# Nanobody mutations against D,D-heptose 1,7-bisphosphate phosphatase

The target is D,D-heptose 1,7-bisphosphate phosphatase, a bacterial enzyme of heptose biosynthesis. The site is a short beta strand, the loop leading into it and the helices on either side. All structures and outcomes here come from computational prediction, and none has been measured in an experiment.

Target sequence: MPKPAIFLDRDGTLIEERHYLSEPAQVSIFPGAIEALSQLSQAGYALVIVTNQSGIGRGLFTEDQLAIVHRHLEKSLADGGVSLDGIYHCPHAPDQACECRKPLPGLVRRACDDLGLDPARSWVIGDKPADVALGMNVGARPILVLTGYGESSRTAPEVAAASAHIAEDLPSATRFILDSH

Starting nanobody: EVQLVESGGGLVQPGGSLRLSCAASGFSLSDVYRIGWVRRAPGKGEELVARLYTRNDHTSYADSVKGRFTISADISKNTAYLQMNSLRVEDTAVYYCAKSDSVEYSGEYYFDYWGQGTLVTVSS

The predicted pose of the binder on its target:
């Protein structure tokens, strides 16, 4: 039976928003995020990052630079006892044709195929309207967090249309998920 | 030194079975994220025939081998396997064992390290 997952945005949700983050030293994990992810993993959720990284398509940094950042993030989470099940990114600029830039479903669909996941039993957590729309597009339940761009995102049409749960941060989103579990 | 060494290939008749082994050395399979078996038939490109994601034990197979091939790993022997049953002539290929340690998706056929391959020939 396919497993439930947490499809998690990186910037503004798990780590502090840095525009075009391209170096490991720029990674700052939000307080409480590691414990939240640990609780979700122990509850049986696969943990999958899905992130738009348009800096690659814009020529601002490379796939190799992003890989170094993500290996650092993996290690930081592992040092805190959390192992991710996957990291998926879209490298395209907004004006490039693709199937993967959120809210398009490509990243979630690929993760589900690769890892045996069920989007109908899954959640999408992010701080932007595209994350909420992604949840709706794949049949998962969206949560908007108020970190990062979340305060400005909460009034977006996508949030209202989805009736998305709004949580202060990732730990609060986790509590909501586990209470619904 | 990191090594993946395939063995168990050879000549087999259609309908037969083979078990390929992939012996790992220089690292532990318990540290591996993804193990795959990729084959290259004469005059054809690469086909990912089986993969195993060690974190959640999810396996997947190419449609051409589903129900006939099984991927597994034995951590205590530091060895991965491909059990191939009901072999067909079109299964003739060089079979490569490969691994990835990173959870980041970099393409269906991307692996950090590849073995040298073992030849399987299915012929009457």
């Amino acid at each position: 039976m396919p497993k439930p997952a947490i499809f998690l945005d990186r910037d503004g949700t798990l780590i502090e928003e840095r525009h075009y983050l391209s170096e490991p030293a720029q990674v700052s994990i939000f307080p409480g995020a590691i414990e939240a992810l640990s609780q979700l993993s122990q509850a049986g959720y696969a943990l999958v990052i899905v992130t738009n990284q348009s800096g690659i398509g814009r020529g601002l940094f490379t796939e190799d630079q992003l890989a170094i950042v993500h290996r650092h993030l993996e290690k930081s989470l592992a040092d805190g006892g959390v192992s991710l099940d996957g990291i998926y990114h879209c490298p395209h600029a907004p004006d490039q044709a693709c199937e993967c830039r959120k809210p398009l479903p490509g990243l979630v669909r690929r993760a589900c195929d690769d890892l045996g996941l069920d989007p109908a039993r899954s959640w999408v957590i992010g701080d932007k309207p595209a994350d909420v729309a992604l949840g709706m597009n794949v049949g998962a339940r969206p949560i908007l967090v108020l970190t990062g761009y979340g305060e400005s995102s909460r009034t977006a049409p996508e949030v209202a249309a989805a009736s998305a749960h709004i949580a202060e941060d990732l730990p609060s989103a986790t509590r909501f998920i586990l209470d619904s579990h | 030194e990191v090594q993946l060494v395939e063995s168990g290939g050879g000549l087999v008749q259609p309908g037969g079975s083979l078990r390929l082994s992939c012996a790992a050395s220089g690292f532990s399979l318990s540290d591996v994220y993804r193990i795959g078996w990729v084959r290259r038939a004469p005059g054809k490109g690469e086909e990912l025939v089986a993969r195993l994601y060690t974190r959640n034990d999810h396996t997947s197979y190419a449609d051409s081998v589903k129900g006939r091939f099984t991927i597994s790993a034995d951590i205590s022997k530091n060895t991965a396997y491909l059990q191939m049953n009901s072999l067909r002539v079109e299964d003739t290929a060089v079979y490569y064992c490969a691994k990835s340690d990173s959870v980041e998706y970099s393409g269906e056929y991307y692996f950090d390290y590849w073995g040298q391959g073992t030849l399987v020939t299915v012929s009457s």

Numbering runs sequentially along each chain, with no antibody scheme. The target strand spans G86 to H89 and follows loop residues S83, L84 and D85. One flanking target helix carries H70 and E74, and the other carries R110, D113, D114 and L115.

At the start, binder V103 and Y105 in CDR3 make backbone hydrogen bonds with target I87. CDR2 lies against target D114, L115 and G116, while CDR1 reaches target D85. Each step mutates the running best and is compared with it.

## CDR3 and the CDR2 tip

Step 1 pairs Y109->D with Y110->D in CDR3, and the calculation strongly disfavors the result. Neither tyrosine has a steady contact with the target, yet the variant cannot be placed with confidence. Two new negative charges in place of aromatic rings may disturb the loop's shape, though the contacts cannot confirm this. The starting design remains the running best.

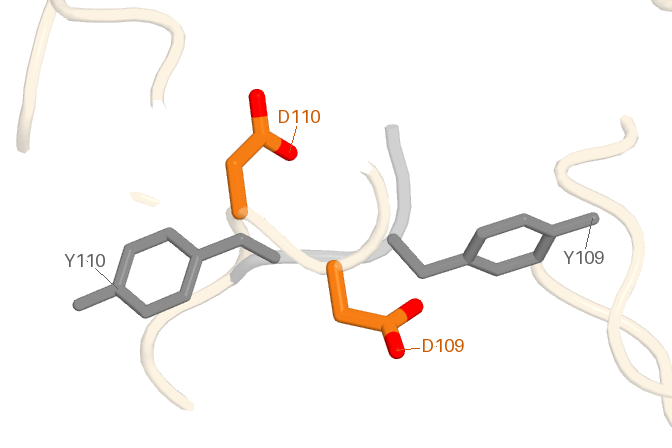
Y109->D and Y110->D, with old side chains in gray and new ones in orange; target residues, blue in close-ups, are too distant to appear here. Here and below, any dashes link polar atoms that lie close in one sampled model; some don't hold up in repeat predictions, and the text doesn't count them.

Step 2, R55->N in CDR2, is strongly disfavored. The arginine only grazes target S83, L84 and D85, but with asparagine no reliable pose emerges. A long, positive side chain near the acidic target D85 may matter more than such light contact suggests. R55 stays.

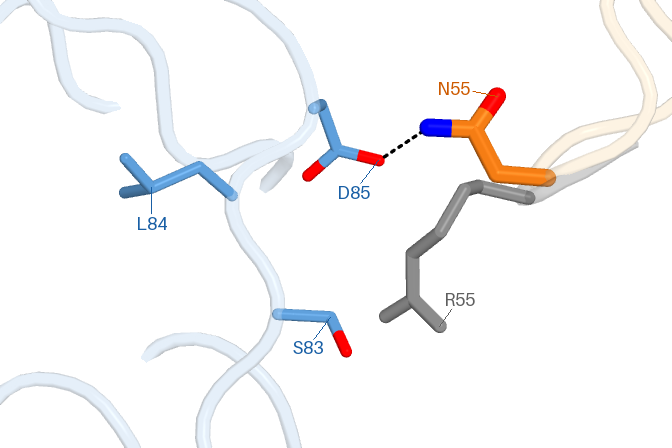
R55->N beside target S83, L84 and D85.

Step 3 makes V103->Y and Y105->W in CDR3, a pair that is heavily disfavored. Beforehand, V103 rests against target E74, L84, G86 and I87, and Y105 lies on target Y88 and R110, hydrogen bonding to the latter. The variant's position is uncertain. Larger side chains plausibly keep the binder backbone from pairing with target I87, but either mutation could be responsible. Both are dropped.

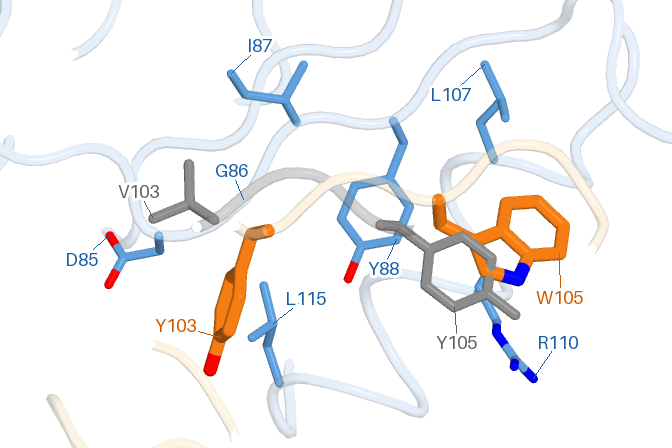
V103->Y and Y105->W with target D85 through Y88, L107, R110 and L115.

Step 4 tries E104->P in CDR3, which the calculation disfavors by a wide margin. The glutamate hydrogen bonds to target H70 and H89 and touches I87, whereas the proline variant has no dependable placement. Proline removes those polar contacts and restricts the backbone between two strand-pairing residues, and either effect could explain the result. E104 stays.

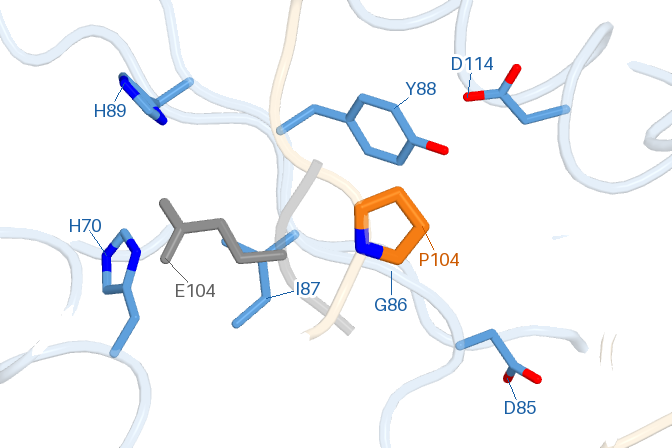
E104->P, overlaid on the earlier design's pose, with target H70, D85 through H89, and D114.

## Around target D85 and D114

Step 5, T54->V in CDR2, is favored and becomes the running best. Neither residue contacts the target steadily, but the neighboring binder Y53 gains a hydrogen bond to target D114. Valine keeps threonine's branched shape while replacing its hydroxyl with a methyl group, so the benefit may come indirectly from how the loop sits.

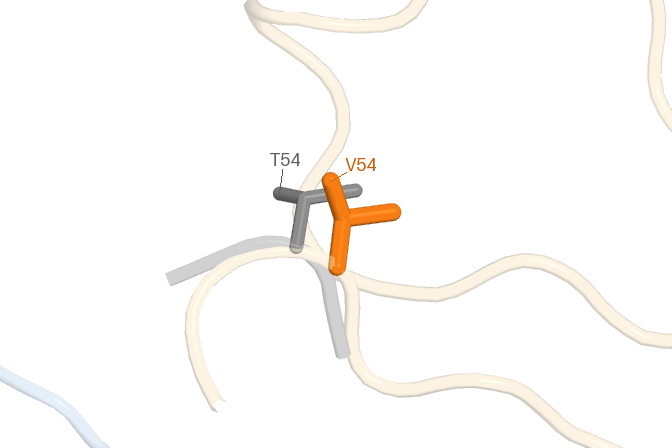
T54->V, with no target residue near enough to draw.

Step 6 combines the reversion V54->T with E104->D, and the pair is disfavored. Position 54 still has no steady target contact. The shorter aspartate loses glutamate's hydrogen bonds to target H70 and H89 and only brushes A67, H70 and I87. Binder Y33 also lets go of target D85, while binder Y53 moves its hydrogen bond from target D114 to D85. Reduced reach may hurt, but undoing step 5 could itself account for the outcome. V54 and E104 are retained.

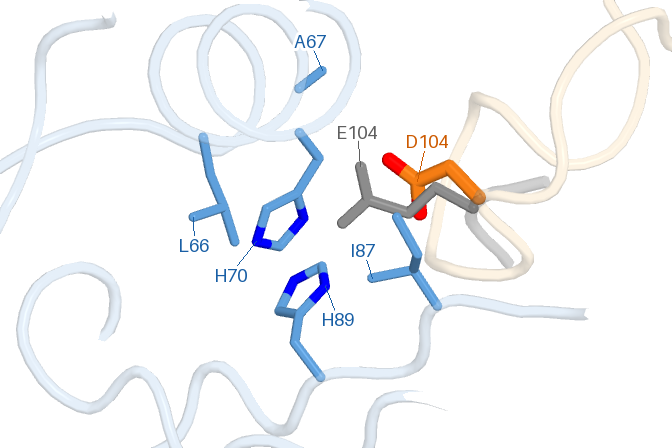
E104->D near target L66, A67, H70, I87 and H89.

Step 7 introduces Y33->R in CDR1, and the calculation strongly favors it. Tyrosine lies against target D85 and hydrogen bonds to its backbone. Arginine bonds to the backbones of both target L84 and D85 and adds a salt bridge to target E74. Its positive, donor-rich tip appears well suited to this patch of carbonyls and acidic side chains.

The pose shifts as well: binder S60 gains a hydrogen bond to target D113, binder Y53 switches from target D114 to D85, and binder R51 no longer sits close to the like charge of target R110. The gain may therefore be spread across the interface. R33 joins V54 in the running best.

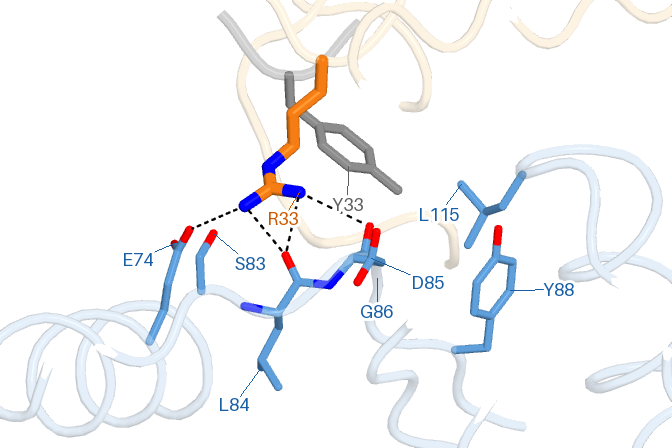
Y33->R with target E74, S83 through G86, Y88 and L115.

Step 8, L29->I in CDR1, is neither favored nor disfavored. Neither isomer engages the target steadily. Binder Y53 picks up contact with target D85, and binder R55 a hydrogen bond to the target S83 backbone, without evident benefit. L29 stays.

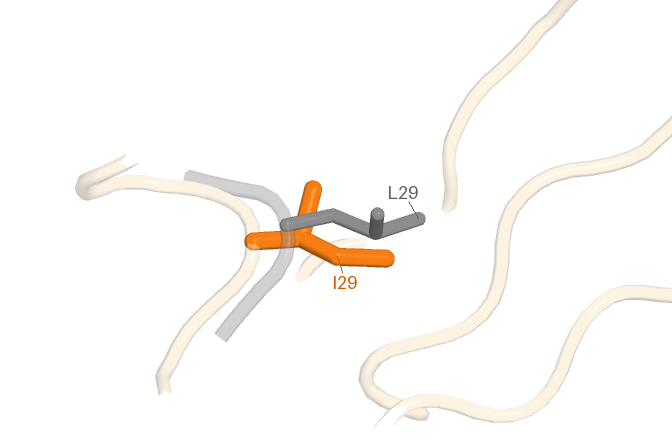
L29->I, with no target residue within drawing range.

## The flanking helices

Step 9 couples R51->Y in CDR2 with E104->T in CDR3 and is strongly disfavored. In the running best, R51 forms salt bridges with target D113 and D114. Tyrosine touches and hydrogen bonds to target D114 but offers no charge. Threonine gives up the bonds to target H70 and H89, settling against target A67, H70 and R71 and bonding to E74.

Binder R33 meanwhile loses its salt bridge to target E74, and binder V103 its backbone bond to target I87. The new contacts apparently cannot replace the lost charge and strand pairing, although the two mutations are not separated here. Neither is kept.

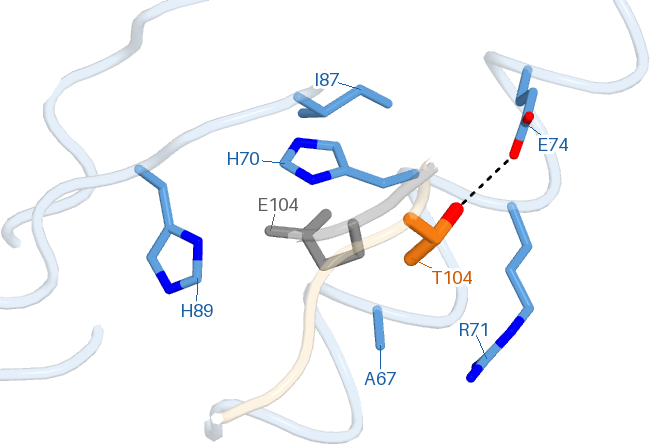
E104->T among target A67, H70, R71, E74, I87 and H89.

Step 10 makes R51->G alone, and the calculation comes out heavily against it. Both salt bridges to target D113 and D114 disappear, as does the bond from binder S60 to target D113. Glycine may also loosen the binder's backbone. Read alongside step 9, the result suggests that this acidic helix end needs a positive partner, and R51 stays.

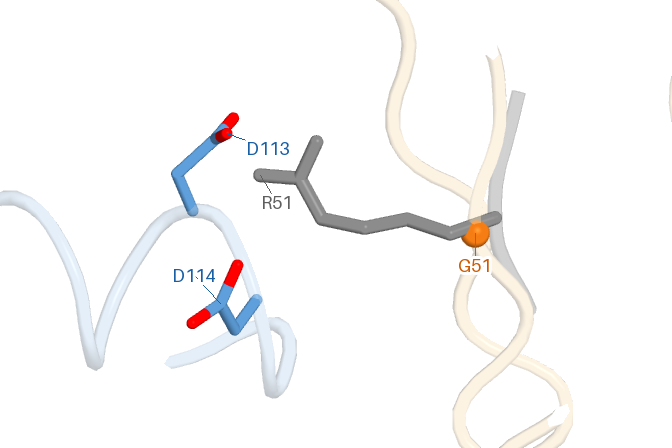
R51->G opposite target D113 and D114.

Step 11 brings E104->I and Y109->N into CDR3, and together they are favored. Isoleucine rests on target H70, giving up glutamate's hydrogen bonds to target H70 and H89 and its contact with I87. Y109 only skims target D64, and N109 has no steady partner. Binder R33 gains a bond to target S83 while losing its salt bridge to E74 and its bond to the D85 backbone.

Glutamate's hydrogen bonds thus seem dispensable in this context, perhaps because a nonpolar side chain costs less to take out of water. Neither mutation is tested alone, so the credit belongs to the pair, and both enter the running best.

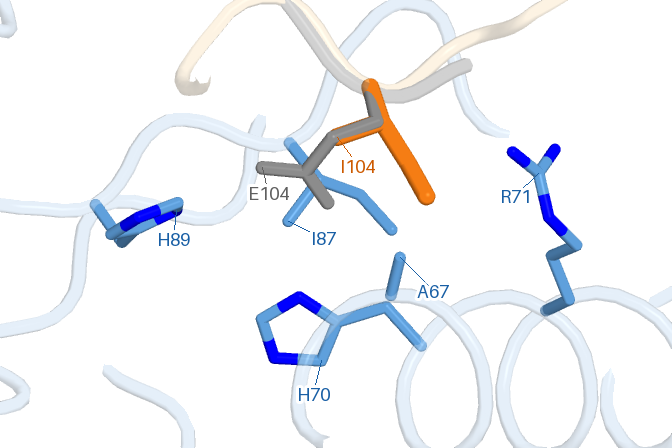
E104->I with target A67, H70, R71, I87 and H89.

## CDR1 and CDR2 at the target loops

Step 12, the reversion R33->Y, is strongly disfavored. Arginine's hydrogen bonds to target S83 and the L84 backbone give way to tyrosine's original contacts with target D85. Binder Y105 also loses contact with target G86 and D114 and its backbone bond to target R110. Arginine is preferred even without the salt bridge to target E74, which suggests that its value lies in bonding to the loop and supporting the pose. R33 stays.

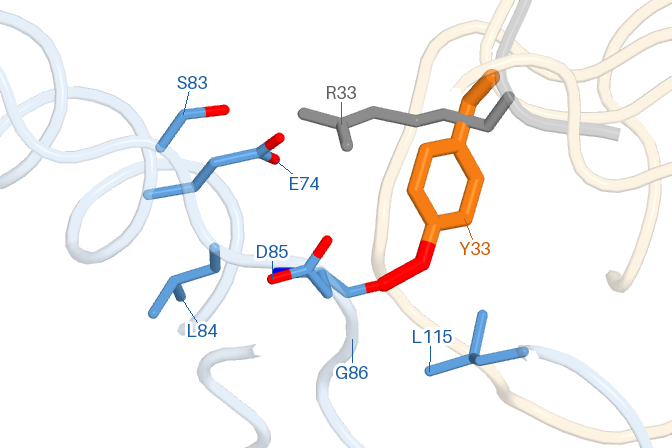
R33->Y beside target E74, S83 through G86, and L115.

Step 13 tests Y53->F in CDR2, and the calculation disfavors it sharply. Phenylalanine still lies on target L115 and also touches D114, but it cannot make tyrosine's hydrogen bond to target D85. The salt bridge that binder R55 by now forms with target D85 goes too. Since only a hydroxyl is removed, that group probably helps organize the polar contacts around the aspartate. Y53 is retained.

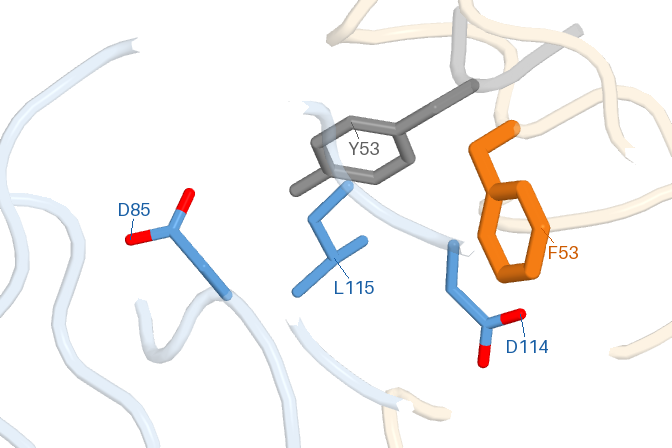
Y53->F with target D85, D114 and L115.

Step 14, H58->Y in CDR2, comes out about even. Histidine bonds to the backbones of target D113 and G116 and rests on L115 and G116. Tyrosine keeps all of this except the G116 hydrogen bond and adds contact with target D114. Nearby, target D113 gains contacts with binder R51 and loses its bond to binder S60. The exchanges seem to cancel, and H58 stays.

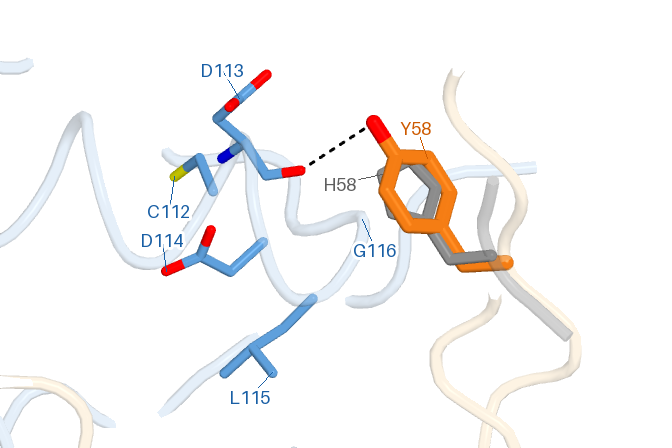
H58->Y along target C112 through G116.

## The strand edge and the periphery

Step 15 makes I104->K in CDR3, which is strongly disfavored. The contact with target H70 is lost, and lysine barely reaches target I87. Binder H58 and S60 also lose hydrogen bonds, to target G116 and D113 respectively. A positive charge may be poorly accommodated near target H70, R71 and H89, where both glutamate and isoleucine find contacts. I104 stays.

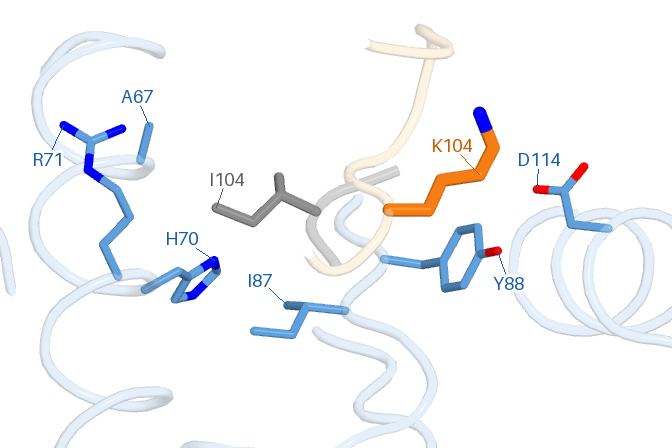
I104->K with target A67, H70, R71, I87, Y88 and D114.

Step 16 joins R55->N in CDR2 to V103->I in CDR3, and the pair is disfavored by a large margin. Isoleucine preserves valine's contacts, including the backbone bond to target I87, and adds target L84 and G86. Asparagine loses arginine's hydrogen bond to target S83 and salt bridge to D85, and binder R33 and Y53 lose their bonds to the same loop. R55->N is the likelier cause, since it is also disfavored alone in step 2, but V103->I has no separate test. Both are discarded.

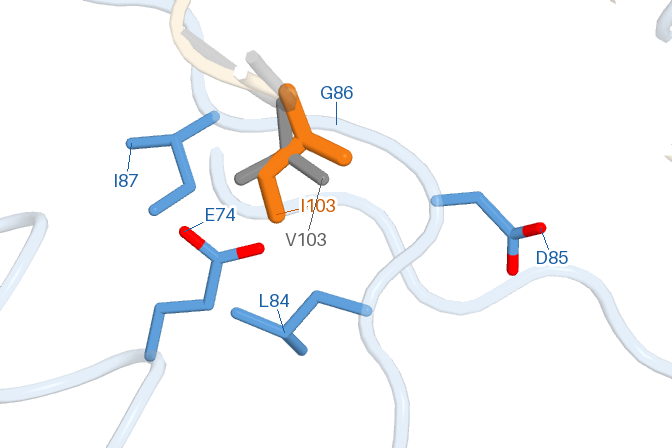
V103->I against target E74 and L84 through I87.

Step 17 is S28->T in CDR1, and the calculation shows no real preference. Neither side chain has a steady target contact, so the extra methyl group seems to matter little. Binder Y110 stops resting against target D114 at no apparent cost. S28 stays.

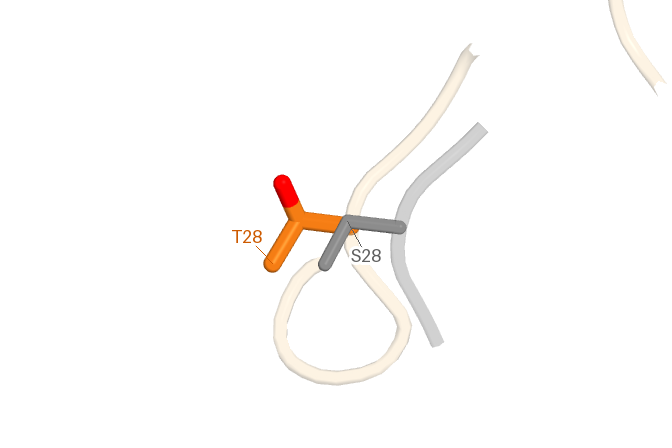
S28->T, with no target residue close enough to show.

## What this target asks of a binder

The overall best is the design from step 11, carrying Y33->R, T54->V, E104->I and Y109->N. The calculation strongly favors it over the start, and its interface is predicted with confidence.

Final nanobody: EVQLVESGGGLVQPGGSLRLSCAASGFSLSDVRRIGWVRRAPGKGEELVARLYVRNDHTSYADSVKGRFTISADISKNTAYLQMNSLRVEDTAVYYCAKSDSVIYSGENYFDYWGQGTLVTVSS

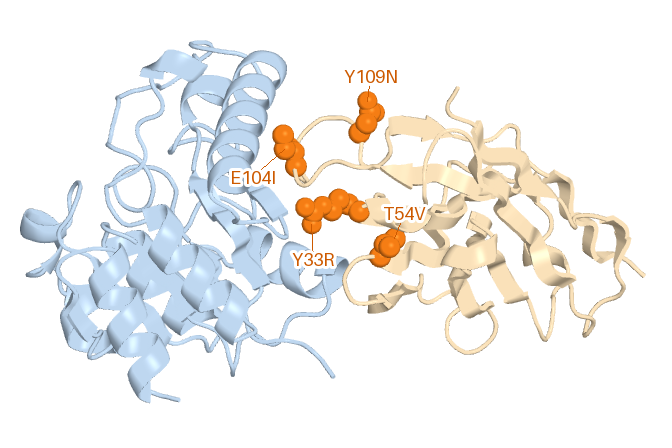
The whole final complex, with the target in pale blue, the binder in pale orange and side chains that differ from the start as orange spheres.

The predictions favor a CDR3 that pairs with the target strand at I87 through the backbones of binder V103 and Y105, with binder S106 continuing along target Y88 and H89. At binder position 104 they favor isoleucine against target H70, at least when accompanied by binder N109.

Around that strand, they favor positive charges and hydrogen bond donors facing the target's acidic side chains and backbone carbonyls. Binder R51 pairs with target D113 and D114, while binder R33, R55 and the Y53 hydroxyl hold the target loop from S83 to D85. Binder position 58 accepts histidine or tyrosine. Away from direct contact, valine is preferred to threonine at binder position 54, and conservative mutations at 28 and 29 make little difference.

On the binder, the predictions argue against replacing any of those three arginines, removing the Y53 hydroxyl, or putting proline or lysine at 104. They also disfavor enlarging 103 and 105 together, and making both 109 and 110 acidic.